Nanobody substitutions against a Micromonospora heavy-metal-associated domain

The target is a heavy-metal-associated domain-containing protein from Micromonospora.

Target sequence: MNDTITYMLAVPGICCDRCESAVRRILEALPGVHRAHVSVAAGRAVVDADPVRVTAALLATALGAAGYPARLERL

Starting nanobody, numbered sequentially like the target: QVQLQESGGGLVQAGGSLRLSCVASGRIDDDTNMVWFRQAPGKERKFVAAIYGGSTHYAESVKGRFTISRDNAKNTVHLQMNSLKPEDTAVYYCHSDNVVTASEYWGKGTQVTVSS

A model of the two together, with the target as the first chain:
């Protein structure tokens, strides 16, 4: 039985629908991410993932490499 | 750099309890997600529990039996393991995961063996 963890990330660089789509694509392409919900209004991404495969640091690295600095707000 | 050191593992009979500790050499701040994993021989590594700030998450197989907690003043995370079962036998690893620095560190592991 595989466990799922939910990461809530602050991503203040999400400024529009194009940014939303870019962030969502980056996150959902990562192995072990089940889905990502990205909110322009909140500047947030909520990521459901396999905690063995996906760490908060991995998410931050992937987003940061694309120009979207991120912080973990809560689990 | 952060170094993590686990302790508190050992041999215990089913139904017993153990308390694991993970001491960090550097400060673990509010931006650090601290995680316990475990790995039995020949098996894949499994998630056990995570703590970030005041929020926690547990694997379904350990909910109600294990409790993760942290003591920021001592740079320590604990895993209280109650009602232990033989399937809990594994090497338990402490892991730190920091989003701000985009860094991860692993401890060397502590063996937990639960006999029937």
């Amino acid at each position: 039985m595989n466990d799922t963890i939910t990461y809530m990330l602050a991503v203040p660089g999400i400024c529009c629908d194009r940014c939303e789509s870019a962030v969502r694509r980056i996150l959902e392409a990562l192995p072990g991410v089940h889905r990502a919900h990205v909110s322009v209004a909140a500047g947030r991404a909520v990521v459901d993932a396999d905690p063995v495969r996906v760490t908060a640091a991995l998410l931050a690295t992937a987003l940061g490499a694309a120009g979207y600095p991120a912080r973990l707000e809560r689990l | 750099q952060v170094q993590l050191q686990e302790s508190g593992g050992g041999l215990v009979q089913a139904g017993g309890s153990l308390r694991l500790s993970c001491v960090a050499s550097g400060r673990i701040d509010d931006d650090t997600n601290m995680v316990w994993f475990r790995q039995a021989p020949g098996k894949e590594r499994k998630f056990v529990a995570a703590i970030y700030g005041g929020s926690t998450h547990y694997a379904e197989s350990v909910k109600g039996r294990f409790t993760i907690s942290r003591d920021n003043a001592k740079n320590t995370v604990h895993l209280q393991m109650n009602s232990l079962k033989p399937e809990d036998t594994a090497v338990y690893y402490c892991h730190s995961d920091n989003v701000v620095t985009a860094s991860e560190y692993w401890g060397k592991g502590t063996q937990v063996t639960v006999s029937s």

All structures and binding effects described here are inferred by computation, not observed in experiments.

The first mutant changes the nanobody's Ser55 to Leu in CDR2, and His95 to Gln and Asp97 to Gly in CDR3. It ranks far worse than the starting design, which remains the baseline. Originally, Ser55 hydrogen bonds to the backbone of target Leu75, His95 grazes target Thr55, and Asp97 hydrogen bonds to the backbone of target Ala56 and Ala57. Leucine and glycine lack the side-chain groups for such bonds, but the mutant has no reliable pose, and no single substitution can be blamed.

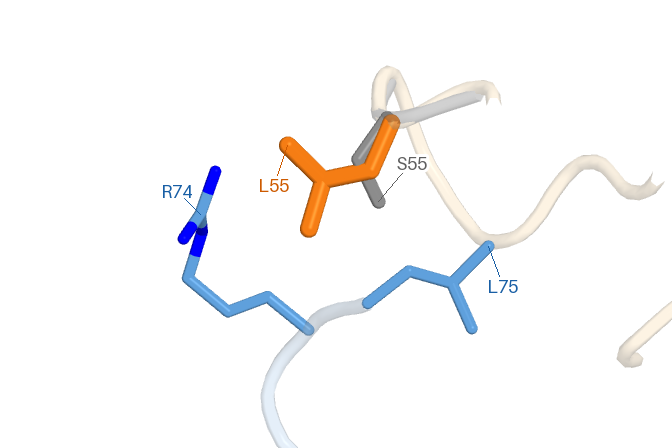
Ser55 to Leu is overlaid on the baseline pose near target Arg74 and Leu75, with the old side chain gray, the new one orange and target residues blue. These views use one predicted model apiece and draw its polar contacts as dashes; a bond that most other predictions lack is treated as absent in the text.

Changing His57 to Gln in CDR2 is predicted to stabilize the complex. The histidine hydrogen bonds to the backbone of target Thr4 and rests against Ile5. Glutamine bonds instead to the backbone of target Thr6 and packs against Ile5, Thr6 and Leu75. Its flexible amide probably suits this strand better, even though the nanobody's Val99 loses contact with target Arg71 and Leu72. Gln57 joins the baseline.

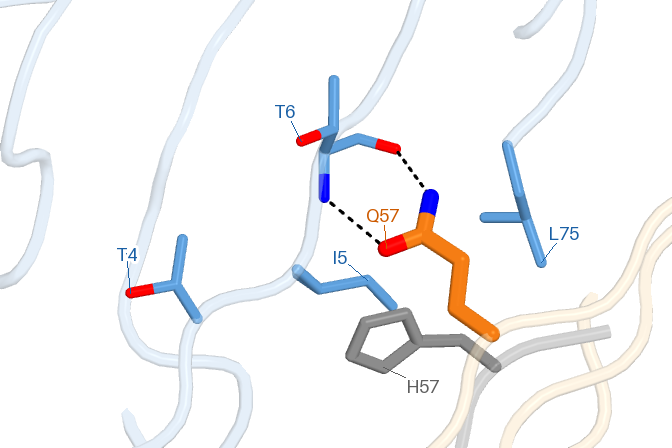
His57 to Gln is shown with target Thr4, Ile5, Thr6 and Leu75.

With Asp97 to Phe, the design ranks far worse. The ring packs against target Ala56, Ala57 and Ala60, but the backbone hydrogen bonds disappear, and the nanobody's Val99 loses Ala56 and Ala60. Target Ala56 and Ala57 begin a helix, where backbone NH groups lack their usual partners. A carboxylate can cap such groups, and nonpolar packing appears to be a poor replacement.

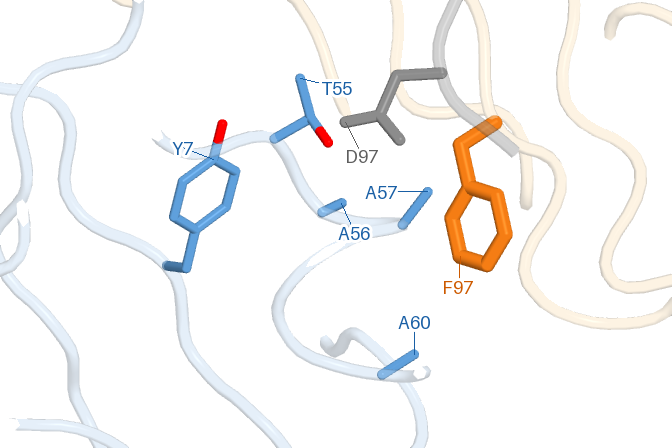
Asp97 to Phe is shown with target Thr55, Ala56, Ala57 and Ala60.

Asp97 to Ile is predicted to destabilize the complex severely. No dependable pose emerges, so the new contacts are unknown. Isoleucine is much closer to aspartate in size than phenylalanine is, which suggests that the missing hydrogen bond acceptor matters more than bulk.

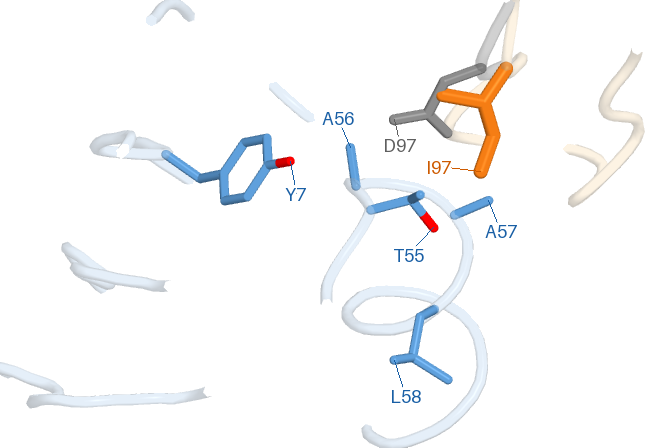
Asp97 to Ile is overlaid on the baseline pose beside target Thr55, Ala56, Ala57 and Leu58.

Ile51 to Leu, in CDR2, leaves the ranking about the same and is not kept. Isoleucine only brushes target Leu75, and leucine makes no lasting contact. Elsewhere, the nanobody's Asp31 gains a salt bridge to target Arg71, and its Asn33 a hydrogen bond to target Tyr7. Its Tyr52 trades a backbone bond at target Leu72 for one at Thr6 and releases Arg74 and Leu75. These shifts seem to cancel.

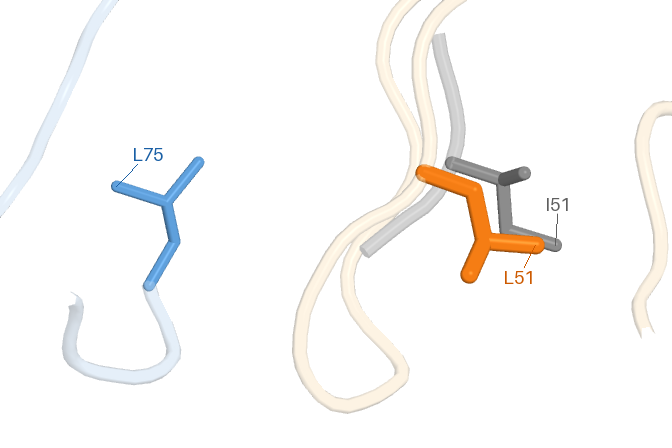
Ile51 to Leu is shown with target Leu75.

The next mutant, Ala50 to Lys in CDR2, ranks far worse. Alanine lightly touches target Ile5 and Leu75, whereas the lysine mutant has no trustworthy pose. A long, charged side chain probably fits badly beside these hydrophobic residues, so even a position with little contact can be restrictive.

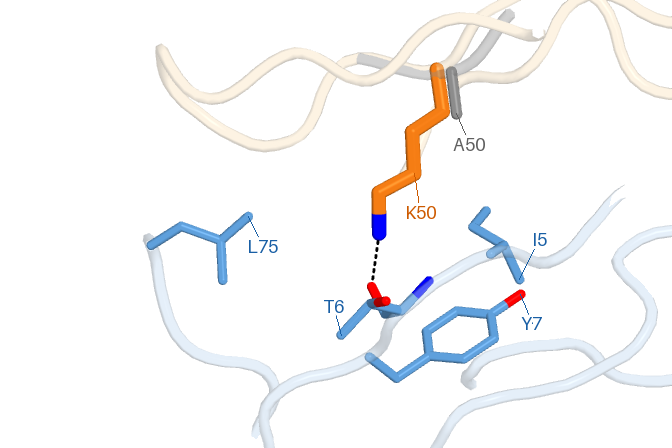
Ala50 to Lys is shown with target Ile5, Thr6, Tyr7 and Leu75.

Replacing Tyr52 with Leu in CDR2 is predicted to destabilize the complex greatly. Tyrosine lies along the target's C-terminal stretch from Leu72 to Leu75 and hydrogen bonds to the Leu72 backbone. Leucine packs against target Ile5 and Tyr7 instead, while the nanobody's Ser55 and Gln57 both lose target Leu75. The shorter, branched side chain may be unable to hold CDR2 against that stretch.

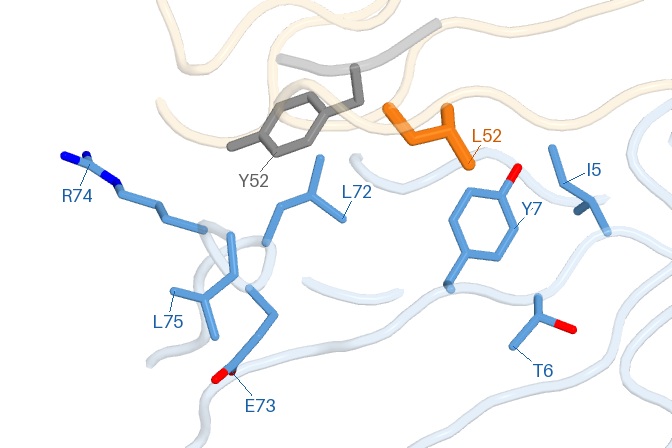
Tyr52 to Leu is shown with target Ile5, Tyr7 and Leu72 through Leu75.

Gly53 to Pro, also in CDR2, ranks better and enters the baseline. Glycine has no persistent target contact, and proline only skims target Arg74. The nanobody's Tyr52 moves its hydrogen bond to the backbone of target Met8 and releases Arg74 and Leu75, while Asp31 pairs with target Arg71 and Asn33 with target Tyr7. Those pairings also appear with Leu51, without benefit, so they hardly explain the gain. Proline may help by restricting the loop to a useful shape.

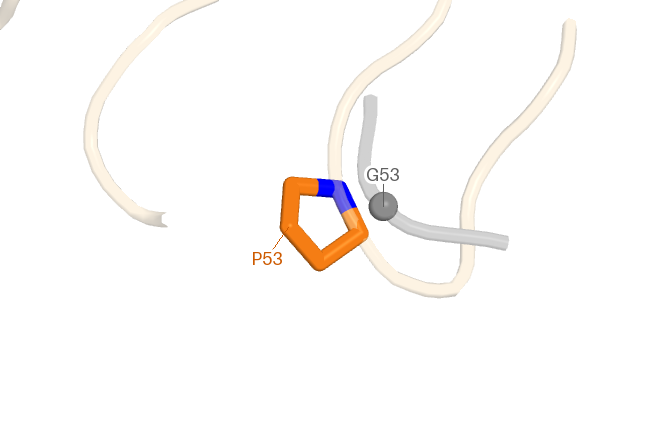
Gly53 to Pro is shown, with no target residue near enough to draw.

A mutant combining Tyr52 to Phe with Asn98 to Val and Ser103 to Tyr in CDR3 ranks far worse. Phenylalanine packs against target Ile5, Tyr7 and Leu72 but lacks tyrosine's bond to Met8. Position 98 still just reaches target Ala57, and position 103 loses its faint contact there. The nanobody's Asp97 also loses its hydrogen bond to target Ala56, which may matter, but the substitutions' effects cannot be separated.

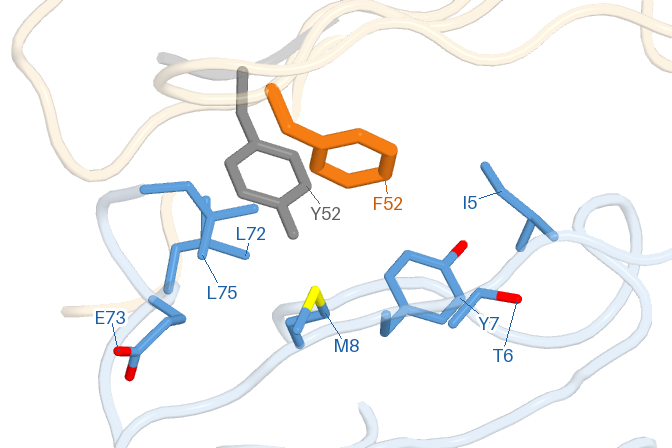
Tyr52 to Phe is shown with target Ile5, Tyr7, Met8 and Leu72.

Together, Tyr52 to Ile, Asp97 to Ile and Glu104 to His are predicted to destabilize the complex sharply. The pose is too uncertain to interpret. In the baseline, Tyr52 and Asp97 both bond to the target backbone, while Glu104 in CDR3 lightly contacts target Thr55. Ile97 alone already fares very badly, so this mutant says little about the other substitutions.

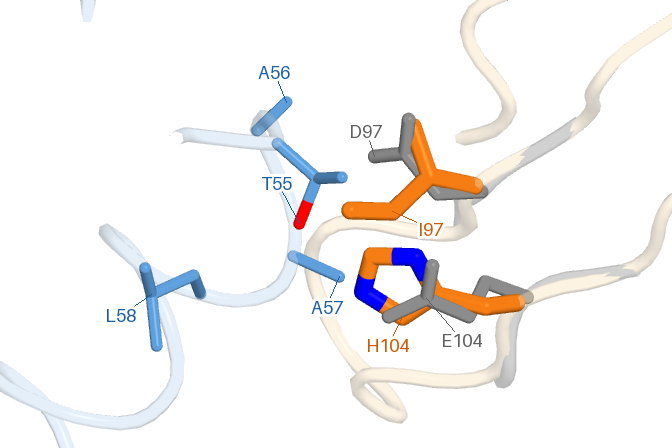
Asp97 to Ile and Glu104 to His are overlaid on the baseline pose near target Thr55 through Leu58.

Asn98 to His has essentially no effect on the ranking, and the baseline keeps asparagine. Both side chains make only glancing contact with target Ala57, consistent with a peripheral position that accepts another polar residue.

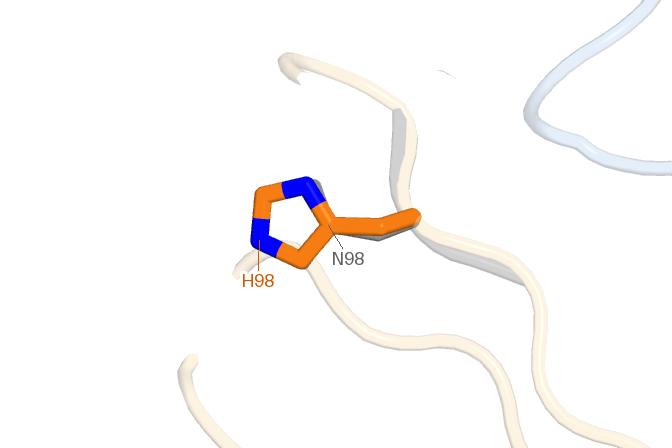
Asn98 to His is shown, with no target residue in drawing range.

Asn98 to Ile ranks worse. Its own faint contact with target Ala57 is unchanged, but other nanobody residues shift: Asp97 packs against target Ala56 instead of Ala57, Val99 loses target Ala60, and Asn33 loses target Tyr7. Although Asp31 gains a bond to the target's Leu72 backbone, a beta-branched residue may distort CDR3 enough to outweigh it.

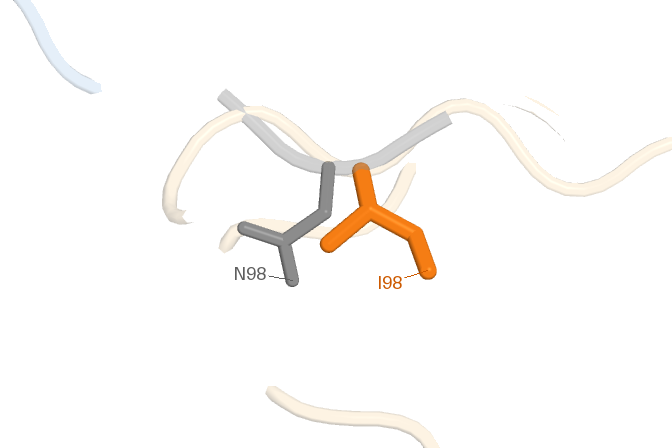
Asn98 to Ile is shown, with no target residue close enough to include.

For Asn33 to Lys in CDR1, the prediction is a strongly destabilized complex. Lysine keeps the hydrogen bond to target Tyr7 and adds packing against it, while the nanobody's Asp97 loses packing on target Ala57 and its Val100 on target Arg71. These contacts do not readily explain so large a drop, though confining a charge at the interface could be costly.

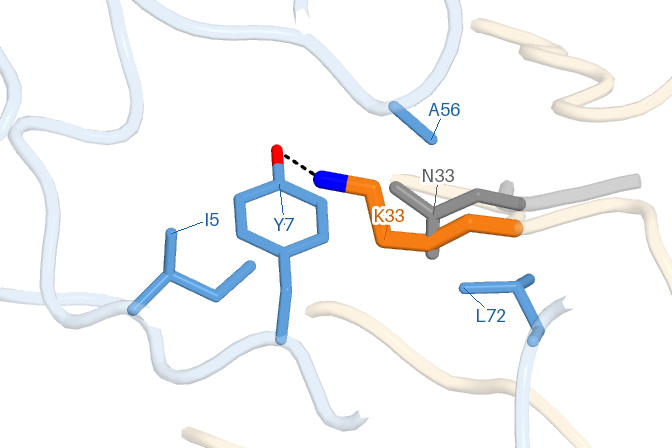
Asn33 to Lys is shown with target Ile5, Tyr7, Ala56 and Leu72.

The mutant carrying Tyr52 to Met, Ala102 to Thr and Ser103 to Gln is predicted to stabilize the complex, and all three substitutions enter the baseline. Methionine gives up the bond to target Met8 but packs against Tyr7 and Leu72, a hydrophobic patch that may suit its flexible chain. In CDR3, Thr102 and Gln103 remain marginal contacts near target Ala57. The nanobody's Asn33 loses its Tyr7 bond, while Asp31 gains one to the target's Leu72 backbone, and Asp97 and Val99 add packing on target Ala56 and Ala70, respectively. The credit belongs to the combination.

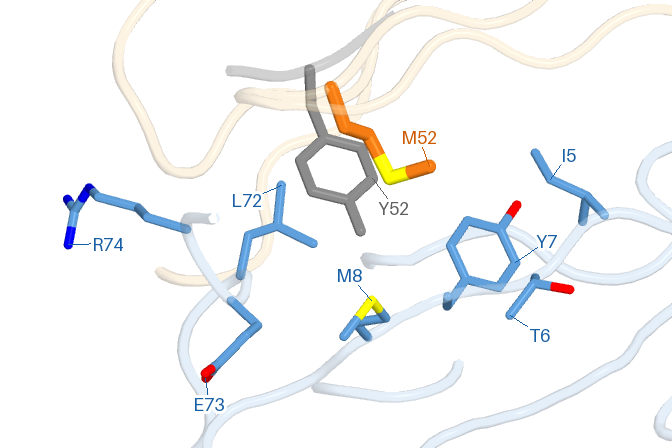
Tyr52 to Met is shown with target Ile5, Tyr7, Met8 and Leu72.

Changing Asn98 to Ser, Gln103 to Ser and Glu104 to Asp gives a design that ranks worse. Both serines stay at the fringe of target Ala57. In this baseline, Glu104 hydrogen bonds to target Thr55 and packs against Thr55 and Ala57, whereas the shorter aspartate scarcely reaches Thr55. Lost reach is a plausible cause, although no mutant tests it alone.

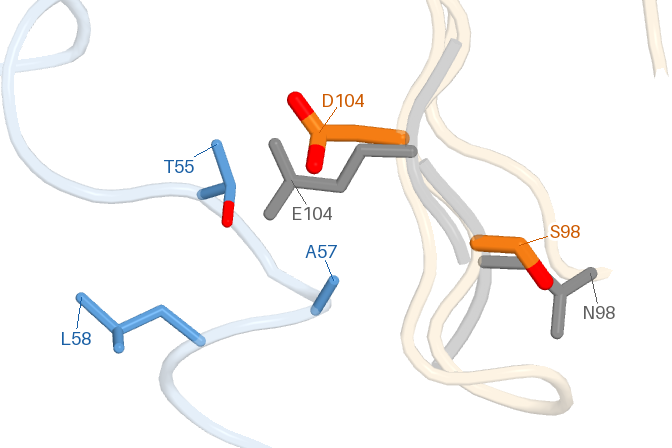
Glu104 to Asp and Asn98 to Ser are shown with target Thr55, Ala57 and Leu58.

Asp97 to Tyr ranks far worse. Aspartate nestles against target Thr55, Ala56 and Ala57, while the tyrosine mutant yields no credible pose. Tyrosine can hydrogen bond, but its hydroxyl sits beyond a large ring and probably cannot take the carboxylate's place at the start of the helix.

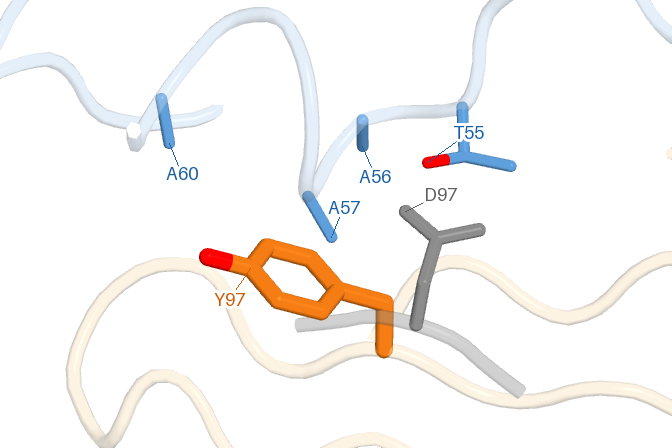
Asp97 to Tyr is shown with target Thr55, Ala56, Ala57 and Ala60.

Pro53 to Ile is predicted to leave the complex about as stable as before, so proline stays. Isoleucine turns light contact with the target's C-terminal stretch into packing against Leu72, Glu73 and Arg74. That added contact may merely compensate for the loss of proline's rigidity.

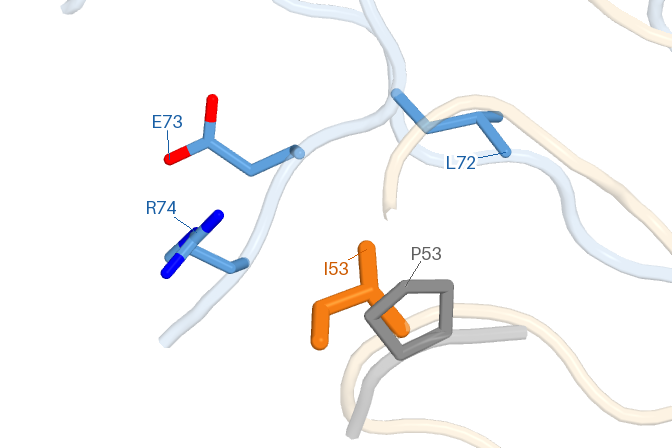
Pro53 to Ile is shown with target Leu72, Glu73 and Arg74.

Pro53 to Arg ranks about level with the baseline and is not carried forward. Arginine also packs against target Leu72, Glu73 and Arg74, with no salt bridge to Glu73, while the nanobody's Val99 loses target Ala70. Tolerance of such different side chains suggests a position with room to spare.

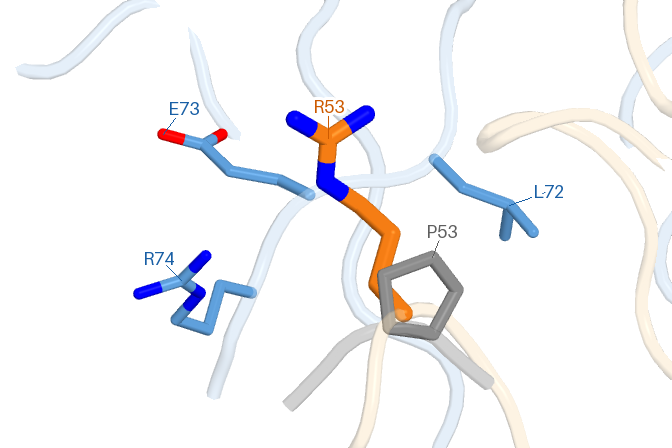
Pro53 to Arg is shown with target Leu72, Glu73 and Arg74.

His95 to Arg is predicted to destabilize the complex. Histidine only grazes target Thr55, whereas arginine packs against it and hydrogen bonds to target Tyr7 and the Pro51 backbone. However, the nanobody's Glu60 loses its backbone bond to target Asp3, Val99 loses target Ala70, and Glu104 loses target Ala57. The long side chain may make its new contacts by displacing established ones.

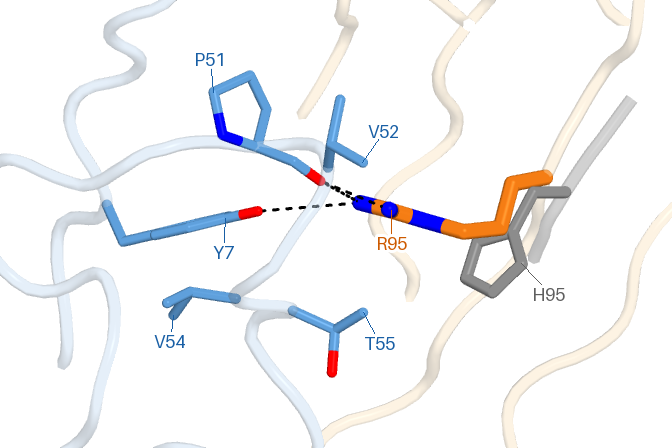
His95 to Arg is shown with target Tyr7, Pro51, Val52 and Thr55.

The best design overall carries Tyr52 to Met, Gly53 to Pro, His57 to Gln, Ala102 to Thr and Ser103 to Gln. It ranks far better than the start, and its interface is predicted with confidence.

Final sequence: QVQLQESGGGLVQAGGSLRLSCVASGRIDDDTNMVWFRQAPGKERKFVAAIMPGSTQYAESVKGRFTISRDNAKNTVHLQMNSLKPEDTAVYYCHSDNVVTTQEYWGKGTQVTVSS

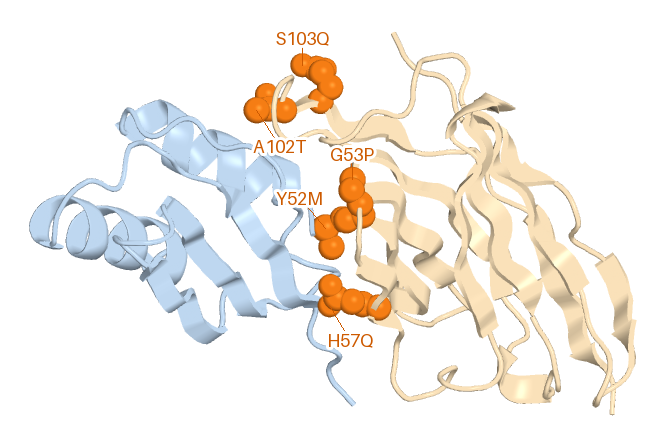
The whole final complex is shown with the target pale blue, the nanobody pale orange and the substituted side chains as orange spheres.

Against this target, the predictions most clearly favor aspartate at nanobody position 97, bonded to the backbone of target Ala56 and Ala57. Beside it, the favored design uses Glu104 to reach target Thr55, and the small hydrophobic Val99 and Val100 to cover the surface from Ala56 and Ala60 to Arg71. In CDR2, the predictions favor Gln57 against the target's Thr6 backbone and proline over glycine at 53, where isoleucine and arginine do about as well. Flexible, hydrophobic Met52 lies against target Tyr7 and Leu72, though it is supported only together with Thr102 and Gln103.

Other modelled contacts are never varied. The nanobody's acidic Asp30 and Asp31 pair with target Arg74 and Arg71, its aromatic framework residues Phe37 and Phe47 cover the patch around target Pro51, and its Glu60 backbone bonds to target Asp3.

The predictions disfavor aromatic or hydrophobic replacements at nanobody position 97, leucine at 52, isoleucine at 98, lysine at 33 or 50, and arginine at 95. Overall, they favor preserving bonds to the target's backbone and a close fit over adding contacts with larger side chains.